# Shaping a nanobody against a RiboL-PSP-HEPN protein

The nanobody covers a largely helical surface on a RiboL-PSP-HEPN domain-containing protein from Enterobacterales, where aromatic and aliphatic side chains lie beside several glutamates.

Target: MGSVKSQMMEDEANEDMYEWIRGRASSDVEEGDDEWETLKIQYLNGSHVDYDDWDDVDYTEEIQWYSKEELAFPLFNKQMDEIRNSLTDNNSPIVLKMKFAYIVTLMESCLGDILIGTVFSDVYYLVNAMKKVPELSSTKLTLLEIHNSSDVVKKTVLMILGRVIYHKIDKVIDIYKNVLGEDTPESIKEKKENIKNIVMLRHDIVHRNGFDHAGKEIYITVEVYTKAVDDVVDFVQSMHEYAQWAKANYLFKDSEF

Starting binder: EVQLVESGGGLVQAGGSLRLSCAASGFTVSTAIMTWYRQAPGKEREWVAAIAIDGRTKYADSVKGRFTISRDNSKNTVYLQMNSLKPEDTAVYYCNVHYKDSRGYYRIYWGQGTQVTVSS

Predicted starting complex, target first:
């Protein structure tokens, strides 16, 4: 996946982080020092919002991209078809592990896109997110922040939701429930434990050098791979249908102003 | 098996009327949110009208006062009565359903669409 646009945005964010930290750290502090790492943690937790630059940043195009949330699942489904169809007569075990890990990445991206797109599709969902998502409801803005940007609320919501870890399945399901204002459907409840197992396997592939907690080497067979693709597609489809139901049902909800 | 079959489209002169029908099978229209969408060539699909489970209706601003959505539970069919048609109403009209099945699964289905053409 790794698009040129995604890498460029990551590089720009890292440069912004270094500038923010350098402006607050003592001049003799180097990257890796305790003060630097503390500031880095503060930056990553959202303390880095540079209020002097708020007026220069326009997230309108990014928000407009997410406002087409209905397109997230079709794109995801096409990508998963490509992953499913990438199997050959002769599949290297290491390549299967890499592709398996990417299945979870594609799921995370789609779940994030659906959620963020829903949040910006209507003020109802935006307010629900700000009230009921802990990372948002605990966020505070100074008067200077509000003065310096006419769209500081949406920018802050976008940045915080972009940092949610979308493979934390229980948390993501809770966020969806709180944002959508609809009970979690049975289809999601029935599937979530299997998805958590898939995520755990991906974690061991990526972070345990391909070995599980017991020190045993992980093997991804074609059968395990194919089932994971199918199970992840099925789960993400259920999450998509849940969001679409909420939007359809919302047309008839009373105003909550 | 769920099916939605639209009918009633055609060619009509501006100021005229058409009634679209969406015959449903595999679920009961009174237990579902039924929605009409339309898509003109080169444009994105747009929401037109919806009828809730309890029978409340909602309309896009562009069609309020001209279009009426209704349902006939005995025929398991939803209608879109389109009056005072304008050339900008020209589109393929789609019936859409959202319902919760007996297992608690949310389900979404689309019809094939029916062409409406309004000549000036």
């Amino acid at each position: 996946m790794g698009s040129v646009k995604s890498q460029m945005m990551e590089d720009e964010a890292n440069e912004d982080m270094y500038e923010w930290i350098r402006g607050r750290a003592s001049s003799d502090v180097e990257e890796g020092d305790d003060e630097w790492e503390t500031l880095k943690i503060q930056y990553l937790n959202g303390s880095h919002v540079d209020y002097d630059d708020w007026d220069d940043v326009d997230y309108t195009e990014e928000i407009q991209w997410y406002s087409k949330e209905e397109l997230a699942f079709p794109l995801f489904n096409k990508q998963m078809d490509e992953i499913r169809n990438s199997l050959t007569d002769n599949n290297s075990p290491i390549v299967l592990k890499m592709k398996f890990a990417y299945i979870v990445t594609l799921m995370e991206s789609c779940l994030g896109d659906i959620l963020i797109g829903t949040v910006f599709s209507d003020v109802y969902y935006l307010v629900n997110a700000m009230k009921k998502v802990p990372e948002l409801s605990s966020t505070k803005l100074t008067l200077l922040e509000i003065h310096n940007s006419s769209d500081v609320v949406k920018k802050t919501v976008l940045m915080i939701l972009g940092r949610v870890i979308y493979h934390k399945i229980d948390k993501v399901i809770d966020i969806y429930k709180n944002v959508l204002g609809e009970d979690t459907p049975e289809s999601i409840k029935e599937k979530k434990e299997n998805i958590k197992n898939i995520v755990m396997l991906r974690h061991d592939i990526v972070h345990r050098n391909g070995f599980d907690h017991a020190g045993k080497e992980i093997y991804i067979t074609v059968e395990v791979y194919t089932k994971a693709v199918d199970d992840v597609v099925d789960f993400v489809q259920s999450m998509h249908e849940y969001a679409q139901w909420a939007k359809a049902n919302y047309l008839f909800k009373d105003s909550e102003f | 098996e769920v099916q939605l079959v639209e009918s009633g489209g055609g060619l009509v002169q501006a100021g005229g009327s058409l009634r679209l029908s969406c015959a449903a099978s595999g679920f009961t229209v009174s237990t579902a949110i039924m929605t009409w969408y339309r898509q003109a060539p080169g444009k994105e699909r747009e929401w037109v009208a919806a009828i809730a489970i309890d029978g409340r209706t909602k309309y896009a601003d562009s069609v309020k006062g001209r279009f009426t959505i209704s349902r006939d539970n005995s025929k398991n069919t939803v209608y879109l009565q389109m009056n005072s048609l304008k050339p900008e109403d020209t589109a393929v009209y789609y019936c859409n359903v959202h319902y919760k099945d007996s297992r608690g699964y949310y389900r979404i289905y689309w019809g094939q669409g029916t062409q409406v053409t309004v000549s000036s």

Structures and outcomes alike are computed, not measured in an assay. Numbering is sequential along each chain, without an antibody scheme. Each candidate is built from and compared with the template, the best design so far. Edited residues are always the binder's, and the residues they contact are the target's.

## The helical face and its edges

Problem: Ala52 in CDR2 rests on Phe252, and His98 in CDR3 on Gln244, Trp245 and Ala248. Briefly, what do Ala52 to Met and His98 to Tyr do to predicted binding?

Solution: They impair it greatly. No reliable complex emerges. Both side chains grow, so crowding against the helix is plausible.

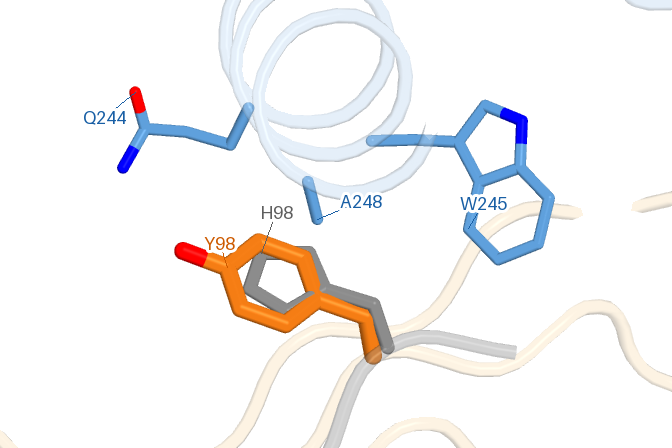
His98 to Tyr beside Gln244, Trp245 and Ala248, with the old side chain gray, the new one orange and target residues blue. In every panel, a dashed line is a polar contact in that particular model; a bond that most other predictions lack is treated as absent in the text.

Problem: In CDR2, Ala50 touches Phe252, and Lys58 touches Leu251 and Phe252. In CDR3, Tyr105 meets Ser187 and hydrogen-bonds to Glu190. Do Ala50 to Gly, Lys58 to His and Tyr105 to Met leave predicted binding unchanged?

Solution: No, it goes down. The binder's placement is uncertain, so contacts cannot explain the loss.

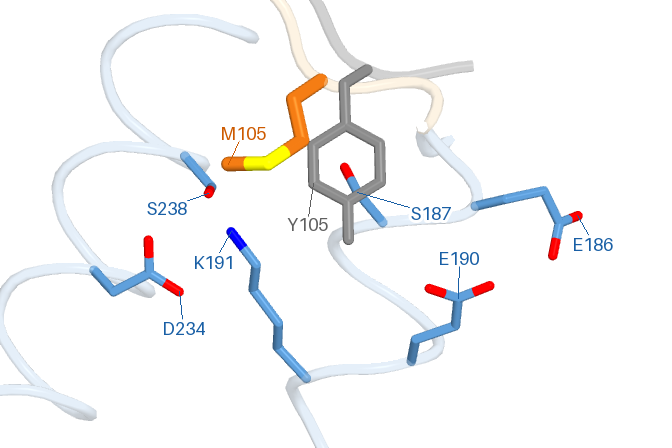
Tyr105 to Met near target Ser187 and Glu190.

Problem: Consider Lys58 to Arg, at Leu251 and Phe252; His98 to Asn, at Gln244, Trp245 and Ala248; and Tyr106 to Phe, in CDR3 against Pro185, Glu241, Tyr242 and Trp245. Do they raise, lower or preserve predicted binding?

Solution: They raise it, and this candidate becomes the template. Arg58 hydrogen-bonds to Ser255 and the Leu251 backbone, Asn98 keeps Trp245 and Ala248, and Phe106 retains the tyrosine's partners. Arginine's branched, hydrogen-donating tip may help, though no edit is isolated. The gain comes despite binder Arg103 losing its salt bridge to target Glu190.

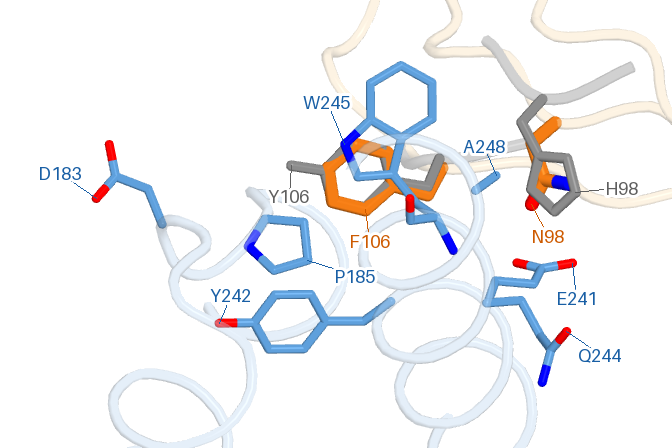
Tyr106 to Phe and His98 to Asn among target Pro185, Tyr242, Trp245 and Ala248.

Problem: Arg58 bonds to Leu251 and Ser255, Asn98 lies on Trp245 and Ala248, and Ile108 in CDR3 lies on Glu241 and Gln244. True or false: Arg58 to Lys, Asn98 to Phe and Ile108 to Glu weaken predicted binding.

Solution: True, by a wide margin, and the pose is unresolved. Glu108 may be repelled by target Glu241, and Phe98 may be too bulky.

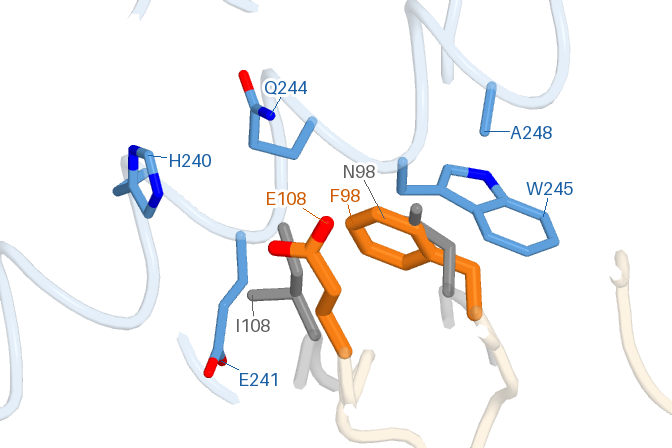
Asn98 to Phe and Ile108 to Glu near target Glu241, Gln244 and Trp245.

## CDR1 and the CDR3 loop

Problem: Ile33 in CDR1 sits on Trp245, Ala248 and Asn249. In CDR3, Gly104 grazes Pro185 and Glu186, and Arg107 grazes Glu241. Say we make Ile33 to Val, Gly104 to Leu and Arg107 to Tyr. Gain, loss or no real change in predicted binding?

Solution: A large loss, with no dependable pose. Valine may underfill the space against the helix, and tyrosine removes a positive charge near Glu241.

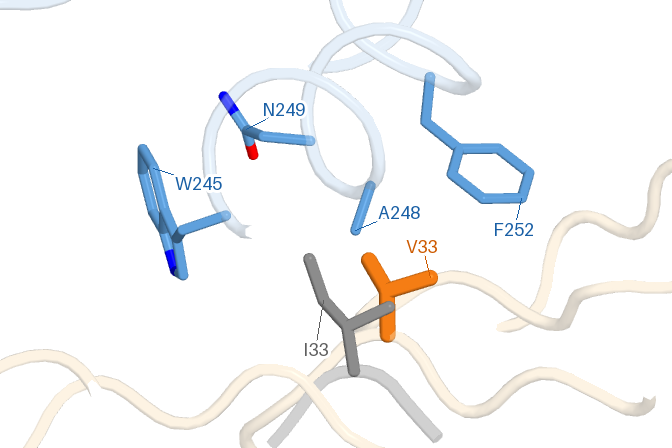
Ile33 to Val beside target Trp245, Ala248 and Asn249.

Problem: Ile53 in CDR2 has no lasting target contact, while Tyr105 touches Ser187 and bonds to Glu190. In your view, do Ile53 to Pro and Tyr105 to Ser improve predicted binding?

Solution: Yes, and both enter the template. Ser105 hydrogen-bonds to Ser187, and binder Arg107 gains a salt bridge to target Glu241. The small serine may let CDR3 settle differently. Pro53 stays off the target, so any contribution is probably indirect.

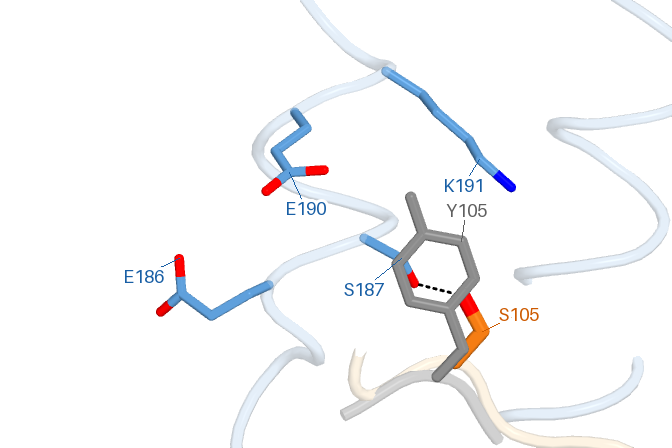
Tyr105 to Ser near target Ser187 and Glu190.

Problem: Asn98 contacts Trp245 and Ala248, Gly104 skims Pro185 and Ser187, and Ser105 bonds to Ser187. What do Asn98 to Leu, Gly104 to Asn and Ser105 to Thr do to predicted binding?

Solution: They impair it severely. Leu98 adds contact with Gln244, but Asn104 only brushes Pro185 and Thr105 loses the hydrogen bond. The binder's Arg107 also loses Glu241, and its Ile33 loses Asn249, suggesting that the loops sit less well.

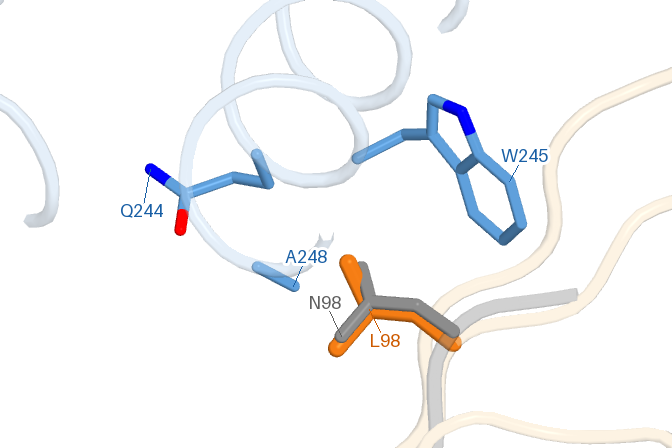
Asn98 to Leu against target Gln244, Trp245 and Ala248.

## Around the target's Phe252 and Trp245

Problem: Arg58 touches Phe252 and bonds to Leu251 and Ser255. Phe106 nestles among Pro185, Glu241, Tyr242 and Trp245. Is predicted binding unchanged by Arg58 to Lys and Phe106 to Tyr?

Solution: No, it falls. Tyr106 keeps the same neighbours, whereas Lys58 retains only Phe252. The lost hydrogen bonds are the likelier cause, though burying tyrosine's hydroxyl could also cost something.

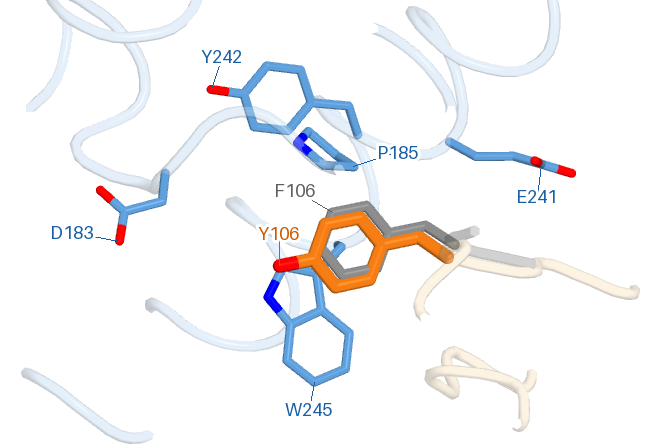
Phe106 to Tyr among target Pro185, Glu241, Tyr242 and Trp245.

Problem: Consider Arg58 to Phe and Phe106 to Trp, starting from those same template contacts. Is predicted binding raised, lowered or preserved?

Solution: It is lowered sharply, and no convincing complex forms. Phenylalanine cannot donate arginine's hydrogen bonds, and tryptophan may overfill a site that accepts a single ring.

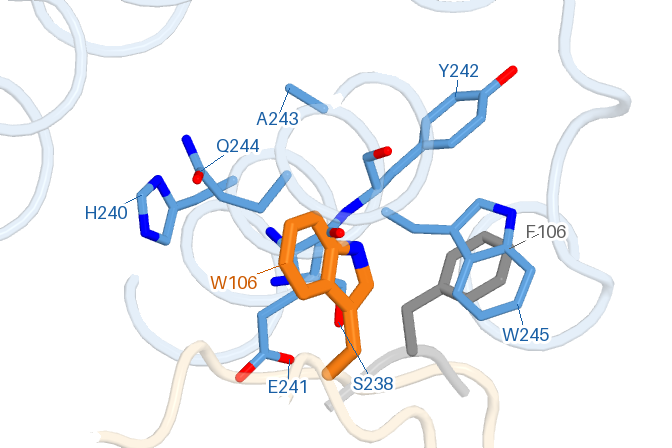
Phe106 to Trp, laid onto the template's pose near target Glu241, Tyr242 and Trp245.

Problem: Ala50 touches Phe252, Gly104 skims Pro185 and Ser187, and Ile108 lies on Glu241 and Gln244. True or false: Ala50 to Ser, Gly104 to Tyr and Ile108 to Thr make a weaker predicted binder.

Solution: False, it becomes stronger and is the new template. Ser50 keeps Phe252. Tyr104 lies against Glu186 and Ser187 and forms backbone hydrogen bonds with them, while Thr108 keeps its neighbours and adds a backbone-mediated bond to Glu241. These bonds probably secure CDR3, but the edits cannot be credited separately.

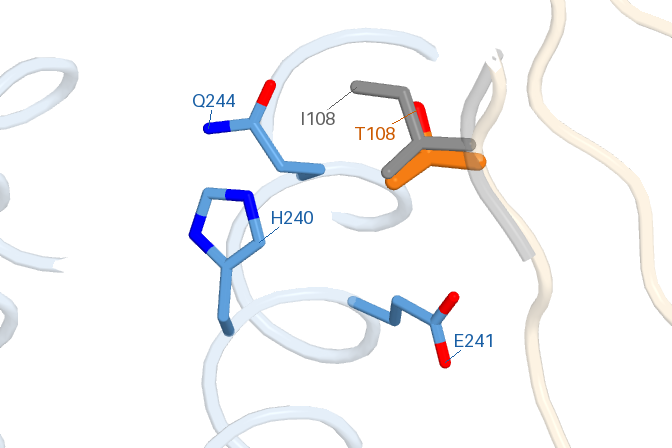
Ile108 to Thr beside target His240, Glu241 and Gln244.

Problem: Arg56 in CDR2 leans on Phe252 and bonds to its backbone, and Phe106 sits among Pro185, Glu241, Tyr242 and Trp245. Say we introduce Arg56 to Trp and Phe106 to Ile. Is a gain, a loss or little change in binding expected?

Solution: A heavy loss, with the pose in doubt. Tryptophan may fail to reproduce arginine's bond, and branched isoleucine may fit poorly where a flat ring lies.

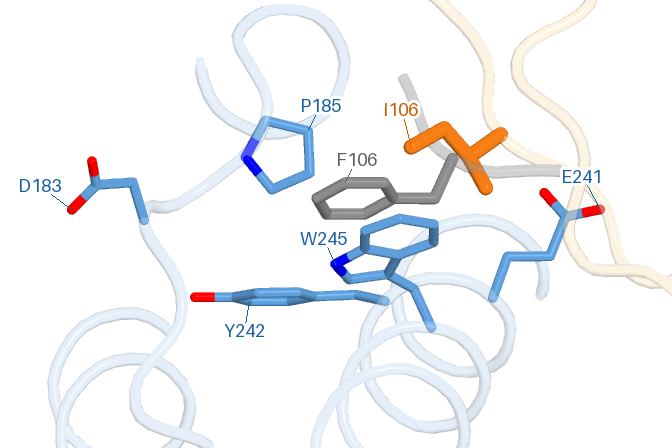
Phe106 to Ile, laid onto the template's pose among target Pro185, Tyr242 and Trp245.

Problem: Ile33 contacts Trp245, Ala248 and Asn249, Ala52 contacts Phe252, and Arg103 in CDR3 just reaches Glu186. Would Ile33 to Pro, Ala52 to Phe and Arg103 to Ser make the modelled binder stick better?

Solution: No, much worse, and it cannot be placed reliably. Proline may distort CDR1, and Phe52, like methionine earlier, may crowd target Phe252.

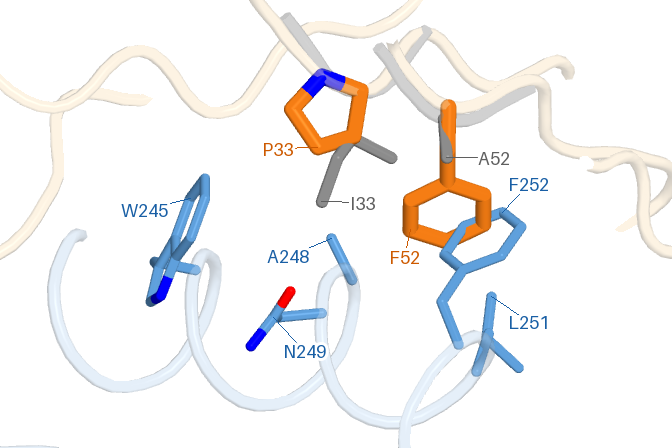
Ile33 to Pro and Ala52 to Phe, laid onto the template's pose near target Trp245, Asn249 and Phe252.

Problem: Ile33, Asn98 and Phe106 all touch Trp245. Briefly, how do Ile33 to Met, Asn98 to Phe and Phe106 to Met affect predicted binding?

Solution: They impair it greatly, leaving no trustworthy pose. All three are hydrophobic, so this patch seems to need particular shapes as well as nonpolar character.

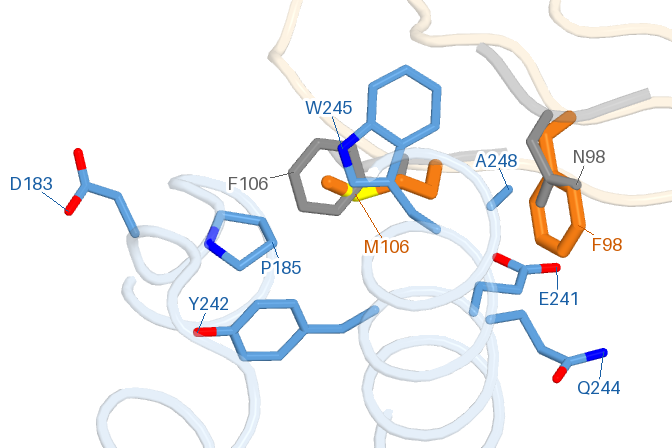
Phe106 to Met and Asn98 to Phe around target Tyr242, Gln244 and Trp245.

Problem: Ile33 covers Trp245, Ala248 and Asn249, Arg103 brushes Glu186, and Tyr104 bonds to Glu186 and Ser187. Do Ile33 to Arg, Arg103 to Ala and Tyr104 to Arg leave predicted binding unchanged?

Solution: No, it drops steeply, and the pose is again uncertain. Arg33 may bury a charge against a largely nonpolar patch, while Arg104 gives up the ring.

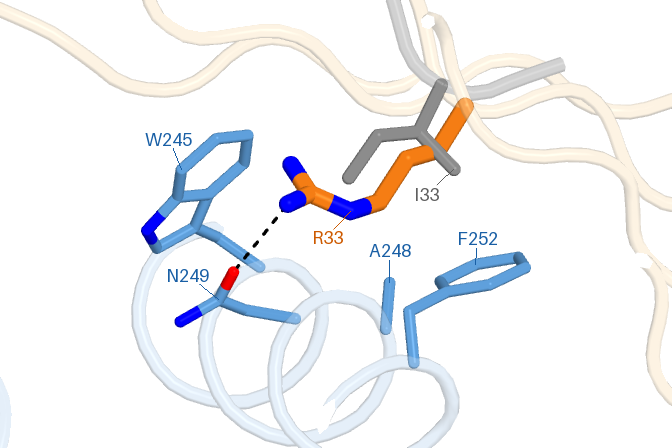
Ile33 to Arg beside target Trp245, Ala248 and Asn249.

## The whole interface

The best design is the last template, with a confidently modelled interface and far better predicted binding than the start. It carries Ala50 to Ser, Ile53 to Pro, Lys58 to Arg, His98 to Asn, Gly104 to Tyr, Tyr105 to Ser, Tyr106 to Phe and Ile108 to Thr.

Final binder: EVQLVESGGGLVQAGGSLRLSCAASGFTVSTAIMTWYRQAPGKEREWVASIAPDGRTRYADSVKGRFTISRDNSKNTVYLQMNSLKPEDTAVYYCNVNYKDSRYSFRTYWGQGTQVTVSS

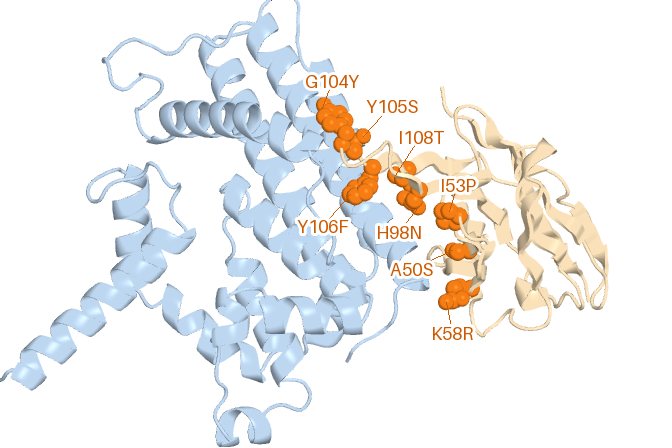
The final complex, with the target pale blue, the binder pale orange and side chains that differ from the start as orange spheres.

Since edits always come in groups, each preference is an inference. Around target Trp245, the predictions favor binder Ile33, a compact polar Asn98 and a single aromatic ring at 106. At target Leu251 and Phe252, they favor small binder residues at 50 and 52, with Arg56 and Arg58 bonding to the target backbone. Along CDR3, they favor Tyr104 against target Glu186 and Ser187, a small Ser105, and positive Arg107 and neutral Thr108 beside target Glu241. They disfavor bulk at binder position 52, large hydrophobic residues at 98, an acid at 108, tryptophan or aliphatic residues at 106, and every replacement tried for Ile33.